Designing a helical minibinder against an Activator of Hsp90 ATPase homologue domain

A valine on a target helix is the landmark of this site: both helices of the starting binder reach it, touching its side chain and its backbone. The target is an Activator of Hsp90 ATPase homologue 1/2-like C-terminal domain-containing protein from Bacteroidota, and the binder has 63 residues. All structures and binding changes here come from a computer model judging predicted interfaces, and none is measured.

Target sequence: MYQSNSRTLPLNPKTKKSNVFKTPIIMSDNKQFDHSKFTVKSIVDTKIPDVYELWTTPAGLEKWFLRKAEFVKPDGTFRKSNEHIEEGDTYRWLWHGYPDKVVEHGKILKLNGKNELKFTFGKAGTVTVKIGIEENTTIITLTQEDIPPVEESVINYHVECKTGWTFYLANLNSFVQGGVDLRNKNQKLNLE

Starting binder: SAERVARTFHRAFRELKKEQERFLEEYLANSGDEEEQERLFRRMERRQAYYERLFEEAMAEAR

A model of the two together, with the target as the first chain:
Amino acid sequence: MYQSNSRTLPLNPKTKKSNVFKTPIIMSDNKQFDHSKFTVKSIVDTKIPDVYELWTTPAGLEKWFLRKAEFVKPDGTFRKSNEHIEEGDTYRWLWHGYPDKVVEHGKILKLNGKNELKFTFGKAGTVTVKIGIEENTTIITLTQEDIPPVEESVINYHVECKTGWTFYLANLNSFVQGGVDLRNKNQKLNLE
Amino acid sequence: SAERVARTFHRAFRELKKEQERFLEEYLANSGDEEEQERLFRRMERRQAYYERLFEEAMAEAR
Repeated sequence: MYQSNSRTLPLNPKTKKSNVFKTPIIMSDNKQFDHSKFTVKSIVDTKIPDVYELWTTPAGLEKWFLRKAEFVKPDGTFRKSNEHIEEGDTYRWLWHGYPDKVVEHGKILKLNGKNELKFTFGKAGTVTVKIGIEENTTIITLTQEDIPPVEESVINYHVECKTGWTFYLANLNSFVQGGVDLRNKNQKLNLE
Repeated sequence: SAERVARTFHRAFRELKKEQERFLEEYLANSGDEEEQERLFRRMERRQAYYERLFEEAMAEAR
């Protein structure tokens, strides 16, 4: 028996049949096809407060990650080089090996003062950094999420960002161990 | 030697970037083919995991 008050026109059979196969795949495939986030874990062989400092001061970020880490407070004034950044700061980031027109802008969304920060990463989504201990070793767990669900974002913001974070986290670990700066040595090897 | 480890590290990164470029081309060439795009994406994920292990090993040897 059909609803007597159904004013919906009969659907084109082609349209109805295409939806039948997607329900089970969508439930399973959402986790399989979730290109909107990734996680990178890395050893950083020093104490949590040292790692947190390297992430949360302009000078700290410039030691391993950025050529220039400019942060602006909500009142419009600049953070000093050794000043801790705070929730609500906006940023302008430049990288070694690139001209100033290669720039990223964003905002510090959350900080807990000890081992966690979250920030926007341009159009690539948001990044959460958690610093903890696993088997007596300091581990960074970096999660990027809210990556736009379009084909170009799978490449530009999922795959390429994952590779970039892997590189820079390796450089952070090299830095804390007193090793070479992987950024600066690349100029002779033409690796950028 | 730290310099040798850095060269090994960067060589591996160059190879990973080349694989990413091939992935890009194959992935976009299969727009509309969700099963093939997922297969390509899974393959790229396995390759990234392989290189991540190589990077970790190279850094461990530098210590």

The valine is the target's Val159, flanked by the binder's Gln20 and Phe23 on the first helix and Phe41 and Gln48 on the second. Toward one end of the site, binder residues Ser31 and Gln37 hydrogen bond to the target's Glu151. Toward the other, the binder's Phe9 rests against the target's Phe167, Ala170 and Leu182. Every substitution below is in the binder, and each variant is compared with its parent, the best design up to that point.

Met59Leu changes a residue near the end of the second helix, where methionine leans on the target's Ser174. The variant ranks about level with the parent, which stays. Leucine keeps that contact and also reaches the target's Ala170, so the two similarly sized nonpolar side chains seem to do much the same job.

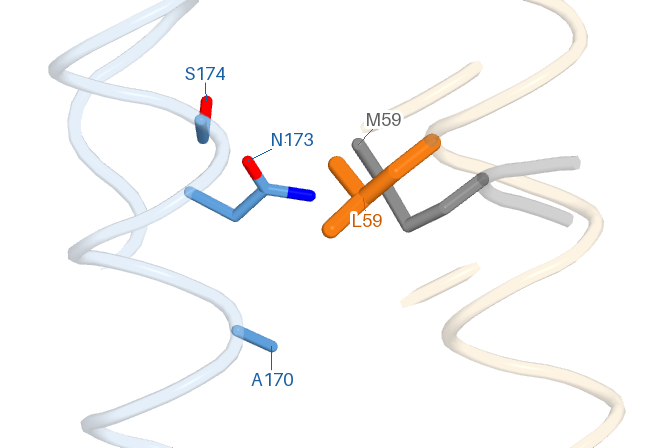
Met59Leu near the target's Ala170, Asn173 and Ser174, with the old side chain gray, the new one orange and target residues blue. In every panel, a dashed line is a polar contact in that particular model; the text follows the consensus of the predictions, so the two can differ.

Gln37His replaces the second-helix glutamine that hydrogen bonds to the target's Glu151. This variant is predicted to bind more weakly and is dropped. Histidine touches Glu151 without forming the bond, perhaps because a rigid ring cannot aim its donor as a flexible amide can. Other contacts rearrange too, with the binder's Gln48 losing its bond to the target's Val159 backbone and gaining one to Thr166.

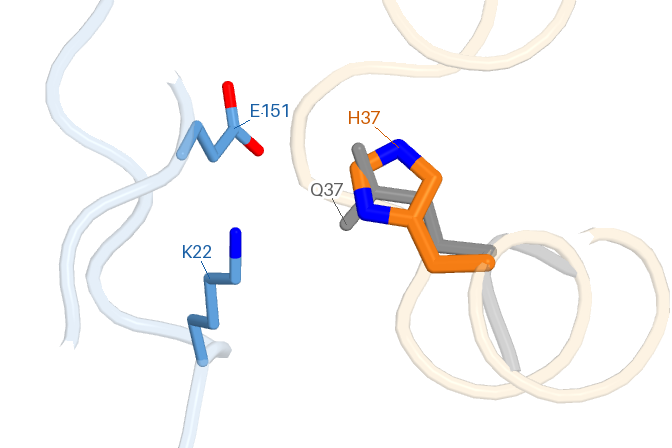
Gln37His with the target's Lys22 and Glu151, the old binder overlaid on the new pose.

Ala6Ser, Phe13Tyr and Arg14Phe come together on the first helix. In the parent, Ala6 grazes the target's Val180 and Leu182, Phe13 sits against Thr163 and Phe167, and Arg14 lies on Leu191. The combination ranks worse and is discarded. Phe14 still meets Leu191, but Ser6 has no lasting contact, and Tyr13 leaves Phe167 and only brushes the target's Met1 and Thr163. Added hydroxyls may suit this largely nonpolar patch poorly, though no single substitution can be blamed.

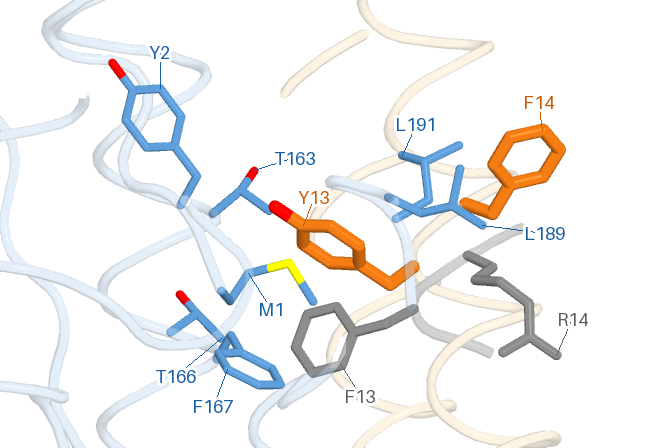
Phe13Tyr and Arg14Phe among target residues including Thr163, Phe167 and Leu191.

Arg42Glu reverses the charge of a second-helix residue that only skims the target's Gln32. The variant is predicted to bind far more tightly and becomes the parent. Glu42 settles against the target's Phe33, while one turn along, the binder's Glu45 gains a salt bridge to the target's Lys162 and Gln48 also touches that lysine. Removing the arginine may free Glu45 and make this face more welcoming to a positive charge, which would put much of the benefit away from the substituted position.

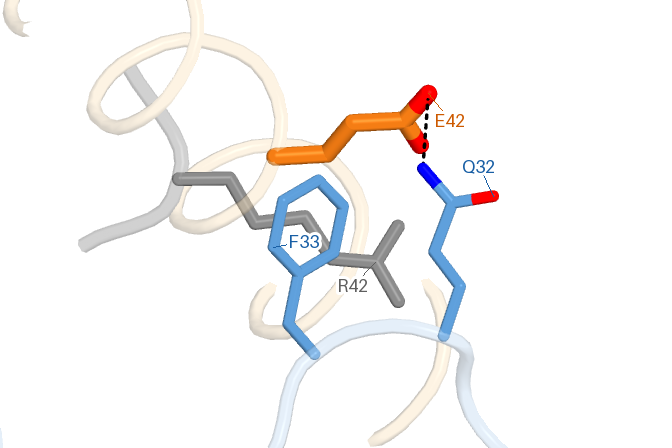
Arg42Glu beside the target's Gln32 and Phe33.

His10Phe alters a first-helix histidine that, in this parent, touches the target's Leu182 and hydrogen bonds to its backbone. Predicted binding is essentially unchanged, and the histidine stays. Phenylalanine gives up the bond but nestles among the target's Phe167, Leu182 and Leu189, plausibly an even trade of polar for nonpolar contact.

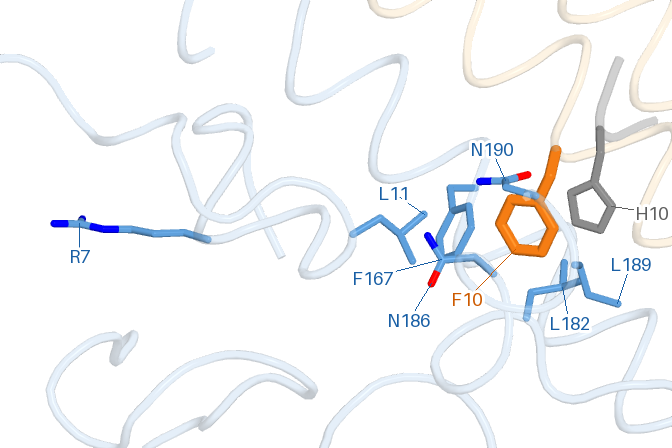
His10Phe near target residues including Phe167, Leu182 and Leu189.

Leu24Arg puts a charge on the first helix where leucine rests on the target's Ile155. It ranks better and is carried forward. Arginine keeps the Ile155 contact while adding salt bridges to the target's Glu152 and Glu160 and a hydrogen bond to Asn156. Its shape probably explains the gain: the hydrocarbon stem stands in for leucine, and the positive tip reaches the acidic rim beyond.

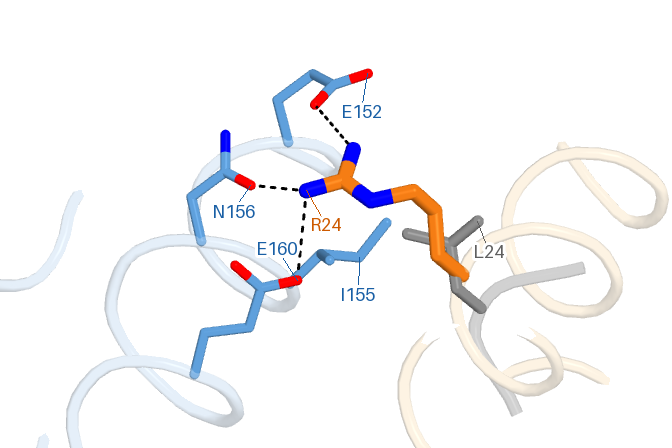
Leu24Arg with the target's Glu152, Ile155, Asn156 and Glu160.

Met59Asn swaps the methionine against the target's Ser174 for a short amide. The prediction is weaker binding, so Met59 remains. Asparagine hydrogen bonds to the backbone of the target's Ala170, but the Ser174 contact goes, and the binder's Phe9 and His10 lose their packing with the target's Phe167 and Leu182, respectively. Since leucine is tolerated here, nonpolar bulk appears more useful than this hydrogen bond.

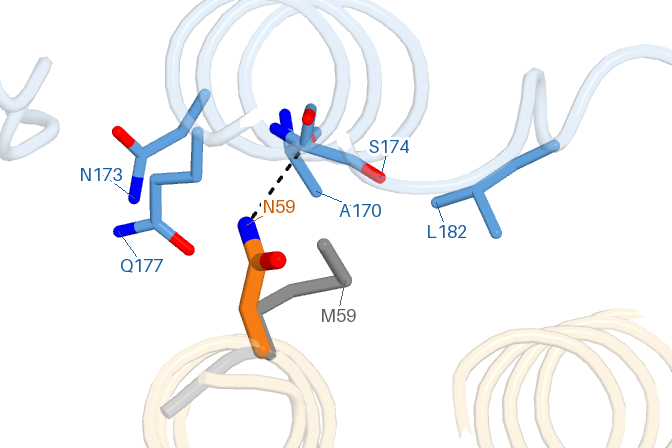
Met59Asn near target residues including Ala170, Asn173 and Ser174.

Arg24Leu, Glu34Ala and Met44Val are combined next. Arg24 holds the polar network around the target's Ile155, while on the second helix Glu34 grazes the target's Ser28 and Met44 touches Val159. The variant ranks worse and is set aside. Ala34 meets the target's Ile26 and Val44 still reaches Val159, but Leu24 retains only Ile155. Losing the arginine's polar partners is the likeliest cause, because the opposite substitution helps on its own.

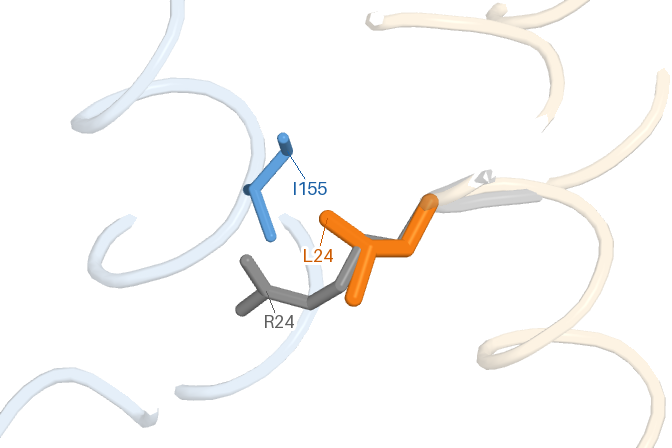
Arg24Leu beside the target's Ile155, with the old binder superimposed on the new pose.

Another variant joins Arg24Val with Ser31Glu and Glu52Arg. Besides the Arg24 network, these affect two hydrogen bonds, from Ser31 in the binder's connecting loop to the target's Glu151 and from Glu52 on the second helix to the target's Thr166. It is predicted to bind more weakly, and the parent stands. Val24 touches only Ile155, Glu31 brings a negative charge close to Glu151, and Arg52 lies on Thr166 with its positive charge near the target's Lys162. Lost salt bridges and like-charge repulsion could each contribute, and their shares cannot be separated.

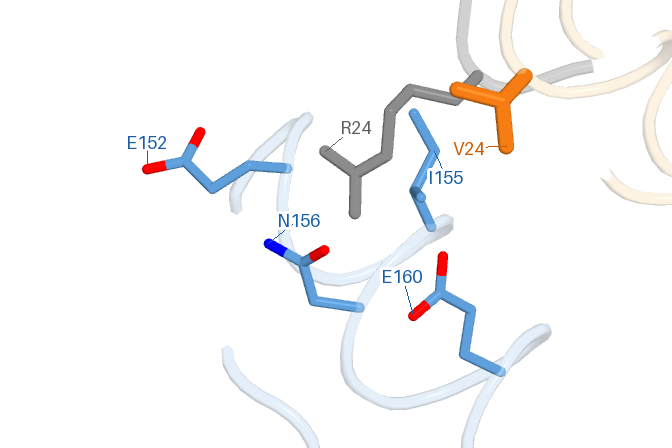
Arg24Val with the target's Glu152, Ile155, Asn156 and Glu160.

Leu54Ile changes a second-helix residue that has no persistent contact with the target. The ranking hardly moves, and leucine is retained. Isoleucine makes no lasting contact either, as one might expect of a conservative swap outside the interface.

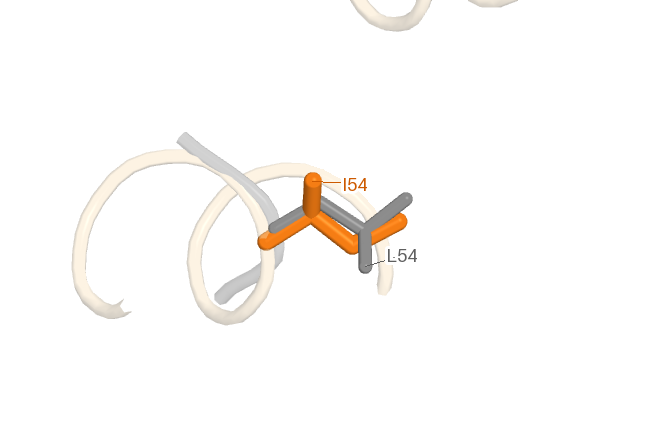
Leu54Ile, with no target residue near enough to draw.

Phe13Met, Lys17Asn and Glu52Lys span both helices. Phe13 lies against the target's Thr163 and Phe167, Lys17 just brushes Thr163, and Glu52 hydrogen bonds to Thr166. Together they are predicted to bind more tightly, giving a new parent. Met13 keeps the Phe167 contact, Asn17 has no steady partner, and Lys52 lies along Thr166 to hydrogen bond with the backbone of the target's Lys41, on a strand. The binder's Gln48 also regains its bond to the Val159 backbone, and Phe55 reaches the target's Ala170. The link to the strand is a plausible benefit, but the credit belongs to the group.

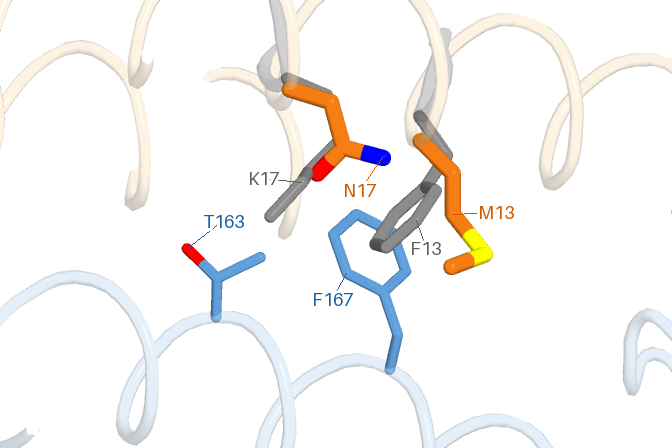
Phe13Met and Lys17Asn near the target's Thr163 and Phe167.

Glu26Gln removes a charge from a first-helix position with no regular target partner. The variant ranks much like the parent and is not adopted. The modelled pose shifts, but glutamine finds no partner either, suggesting that this charge matters little.

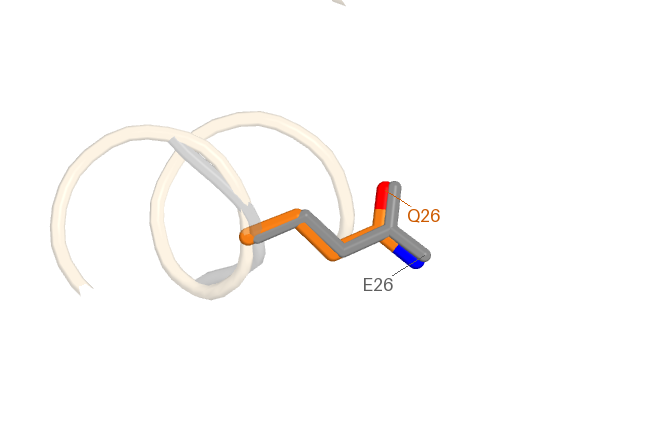
Glu26Gln, with the old binder overlaid on the new pose and no target residue close enough to show.

Glu34Asp, Glu35Asn and Glu42Asp shorten side chains early in the second helix. Of the old residues, only Glu42 has a steady contact, with the target's Phe33. Predicted binding stays about the same, and the parent is kept. Asp34 remains free, Asn35 grazes the target's Asn30, and Asp42 still meets Phe33. Position 42 thus seems to accept either acidic side chain.

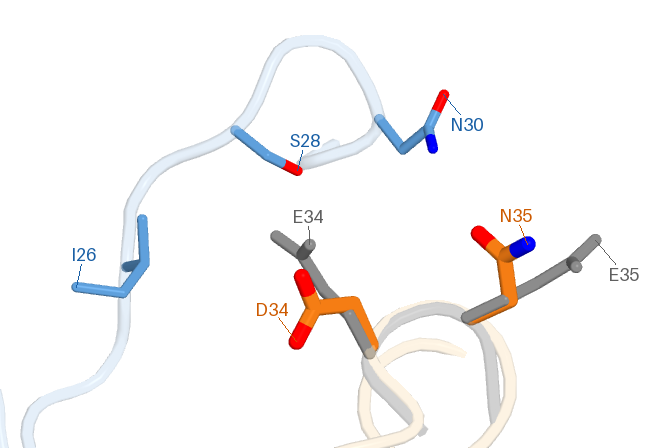
Glu34Asp and Glu35Asn near the target's Ile26, Ser28 and Asn30, with the old binder laid over the new pose.

Gln20Ile replaces a central first-helix residue that touches the target's Val159, Glu160 and Thr163 and hydrogen bonds to the threonine. The result is roughly a tie, so glutamine stays. Isoleucine covers the same residues without the bond, and the binder's Phe55 loses touch with the target's Ala170. Filling this space may matter more than the hydrogen bond does.

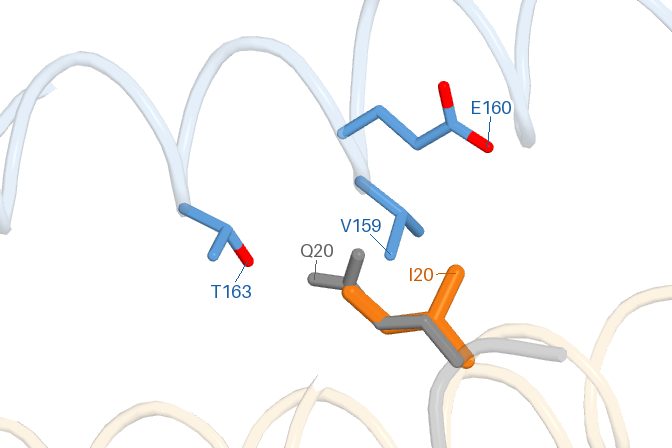
Gln20Ile against the target's Val159, Glu160 and Thr163.

Leu16Met, Phe41His and Gln48Lys all fall within the interface. Leu16 rests on the target's Thr163 and Phe167, and Phe41 is cradled by Phe33, His35, Val154, His158 and Val159. Gln48 touches the target's Lys162 and hydrogen bonds to Thr163 and the Val159 backbone. This variant ranks worse and is left behind. In a shifted pose, Met16 keeps its partners, and Lys48 preserves the hydrogen bonds but leaves Lys162. His41 gains a bond to His35 while losing Val154, and the binder's Gln20 slips off Val159. A smaller, more polar ring may fill the pocket less well, although the added charge at 48 could also be responsible.

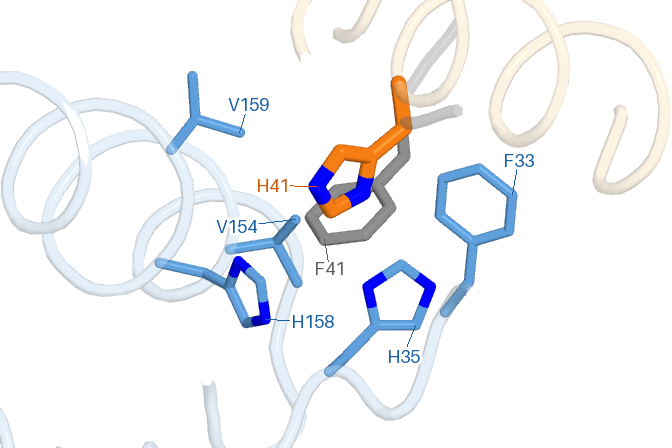
Phe41His among the target's Phe33, His35, Val154, His158 and Val159.

Lys52His exchanges the lysine that lies on the target's Thr166 and bonds to the Lys41 backbone. The variant is predicted to bind about as tightly, leaving the parent in place. The pose moves, yet histidine keeps both interactions and adds a hydrogen bond to the target's Ser42. Reaching the strand may therefore count for more than carrying a full positive charge.

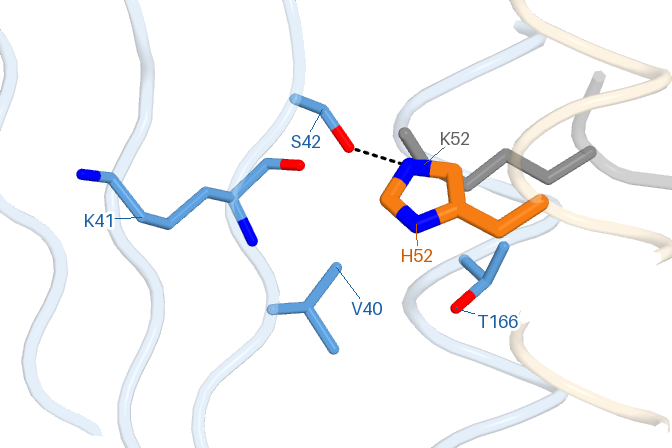
Lys52His with the target's Val40, Lys41, Ser42 and Thr166.

His10Tyr, Glu21Arg and Met59Leu are made together. His10 hydrogen bonds to the backbone of the target's Leu182, Glu21 on the first helix has no stable contact, and Met59 touches the target's Asn173 and Ser174. The variant ranks better and takes over as parent. The pose shifts, with Tyr10 only skimming the target's Leu191 and Arg21 still unpartnered. Leu59 sits against Ala170 and Ser174 and makes a backbone hydrogen bond to the target's Gln177. Because Met59Leu alone is neutral in the starting design, these contacts do not clearly explain the gain.

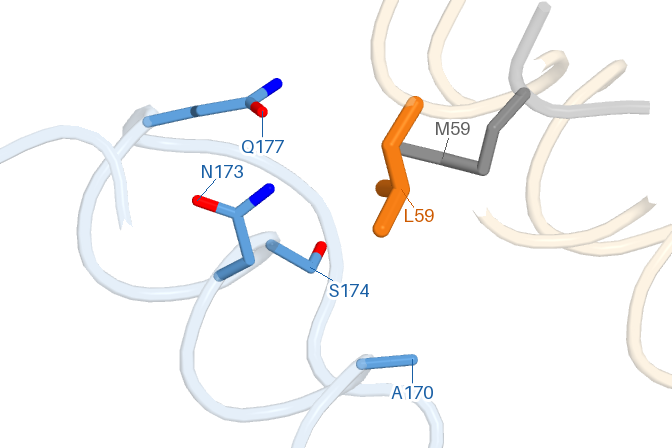
Met59Leu with the target's Ala170, Asn173, Ser174 and Gln177.

That variant is the best design overall. It carries His10Tyr, Phe13Met, Lys17Asn, Glu21Arg, Leu24Arg, Arg42Glu, Glu52Lys and Met59Leu, ranks far better than the start, and has a confidently predicted interface.

Final binder: SAERVARTFYRAMRELNKEQRRFREEYLANSGDEEEQERLFERMERRQAYYKRLFEEALAEAR

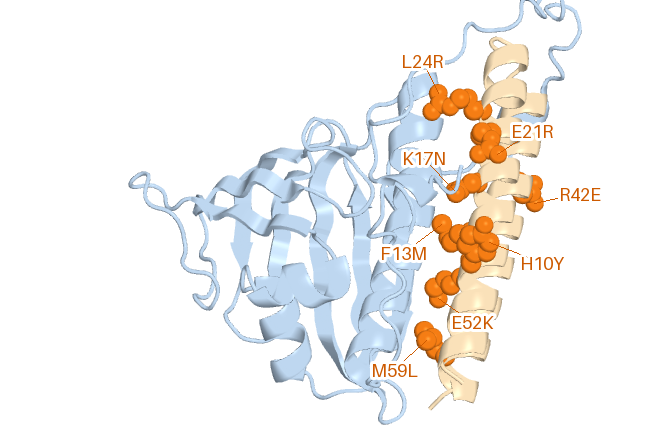
The final complex, with the target pale blue, the binder pale orange and side chains that differ from the start as orange spheres.

For this target, the predictions favor a nonpolar core with well-matched polar groups around it. The binder's Phe23, Tyr27, Leu28, Phe41 and Met44 cover the target's Val154, Ile155 and Val159, while Phe9, Met13, Leu16, Phe55 and Leu59 follow the surface from Thr163 through Phe167 to Ser174. Several of these are never varied, so their importance is inferred from contacts. Binder position 20 accepts glutamine or isoleucine, and 59 prefers leucine or methionine to asparagine.

The clearest predicted gains come from an acid at binder position 42, accompanied by Glu45 pairing with the target's Lys162, and arginine at 24, reaching across the target's Ile155 to Asn156 and Glu160. The models also favor keeping the binder's Ser31 and Gln37 as donors to the target's Glu151, Gln48 at Thr163, and lysine or histidine at 52 to reach the Lys41 backbone. They argue against arginine at 42, histidine at 37 and a purely nonpolar residue at 24. More tentatively, since the evidence comes from combined substitutions, they discourage polar rings at 13 and 41 and like charges beside the target's Glu151 or Lys162.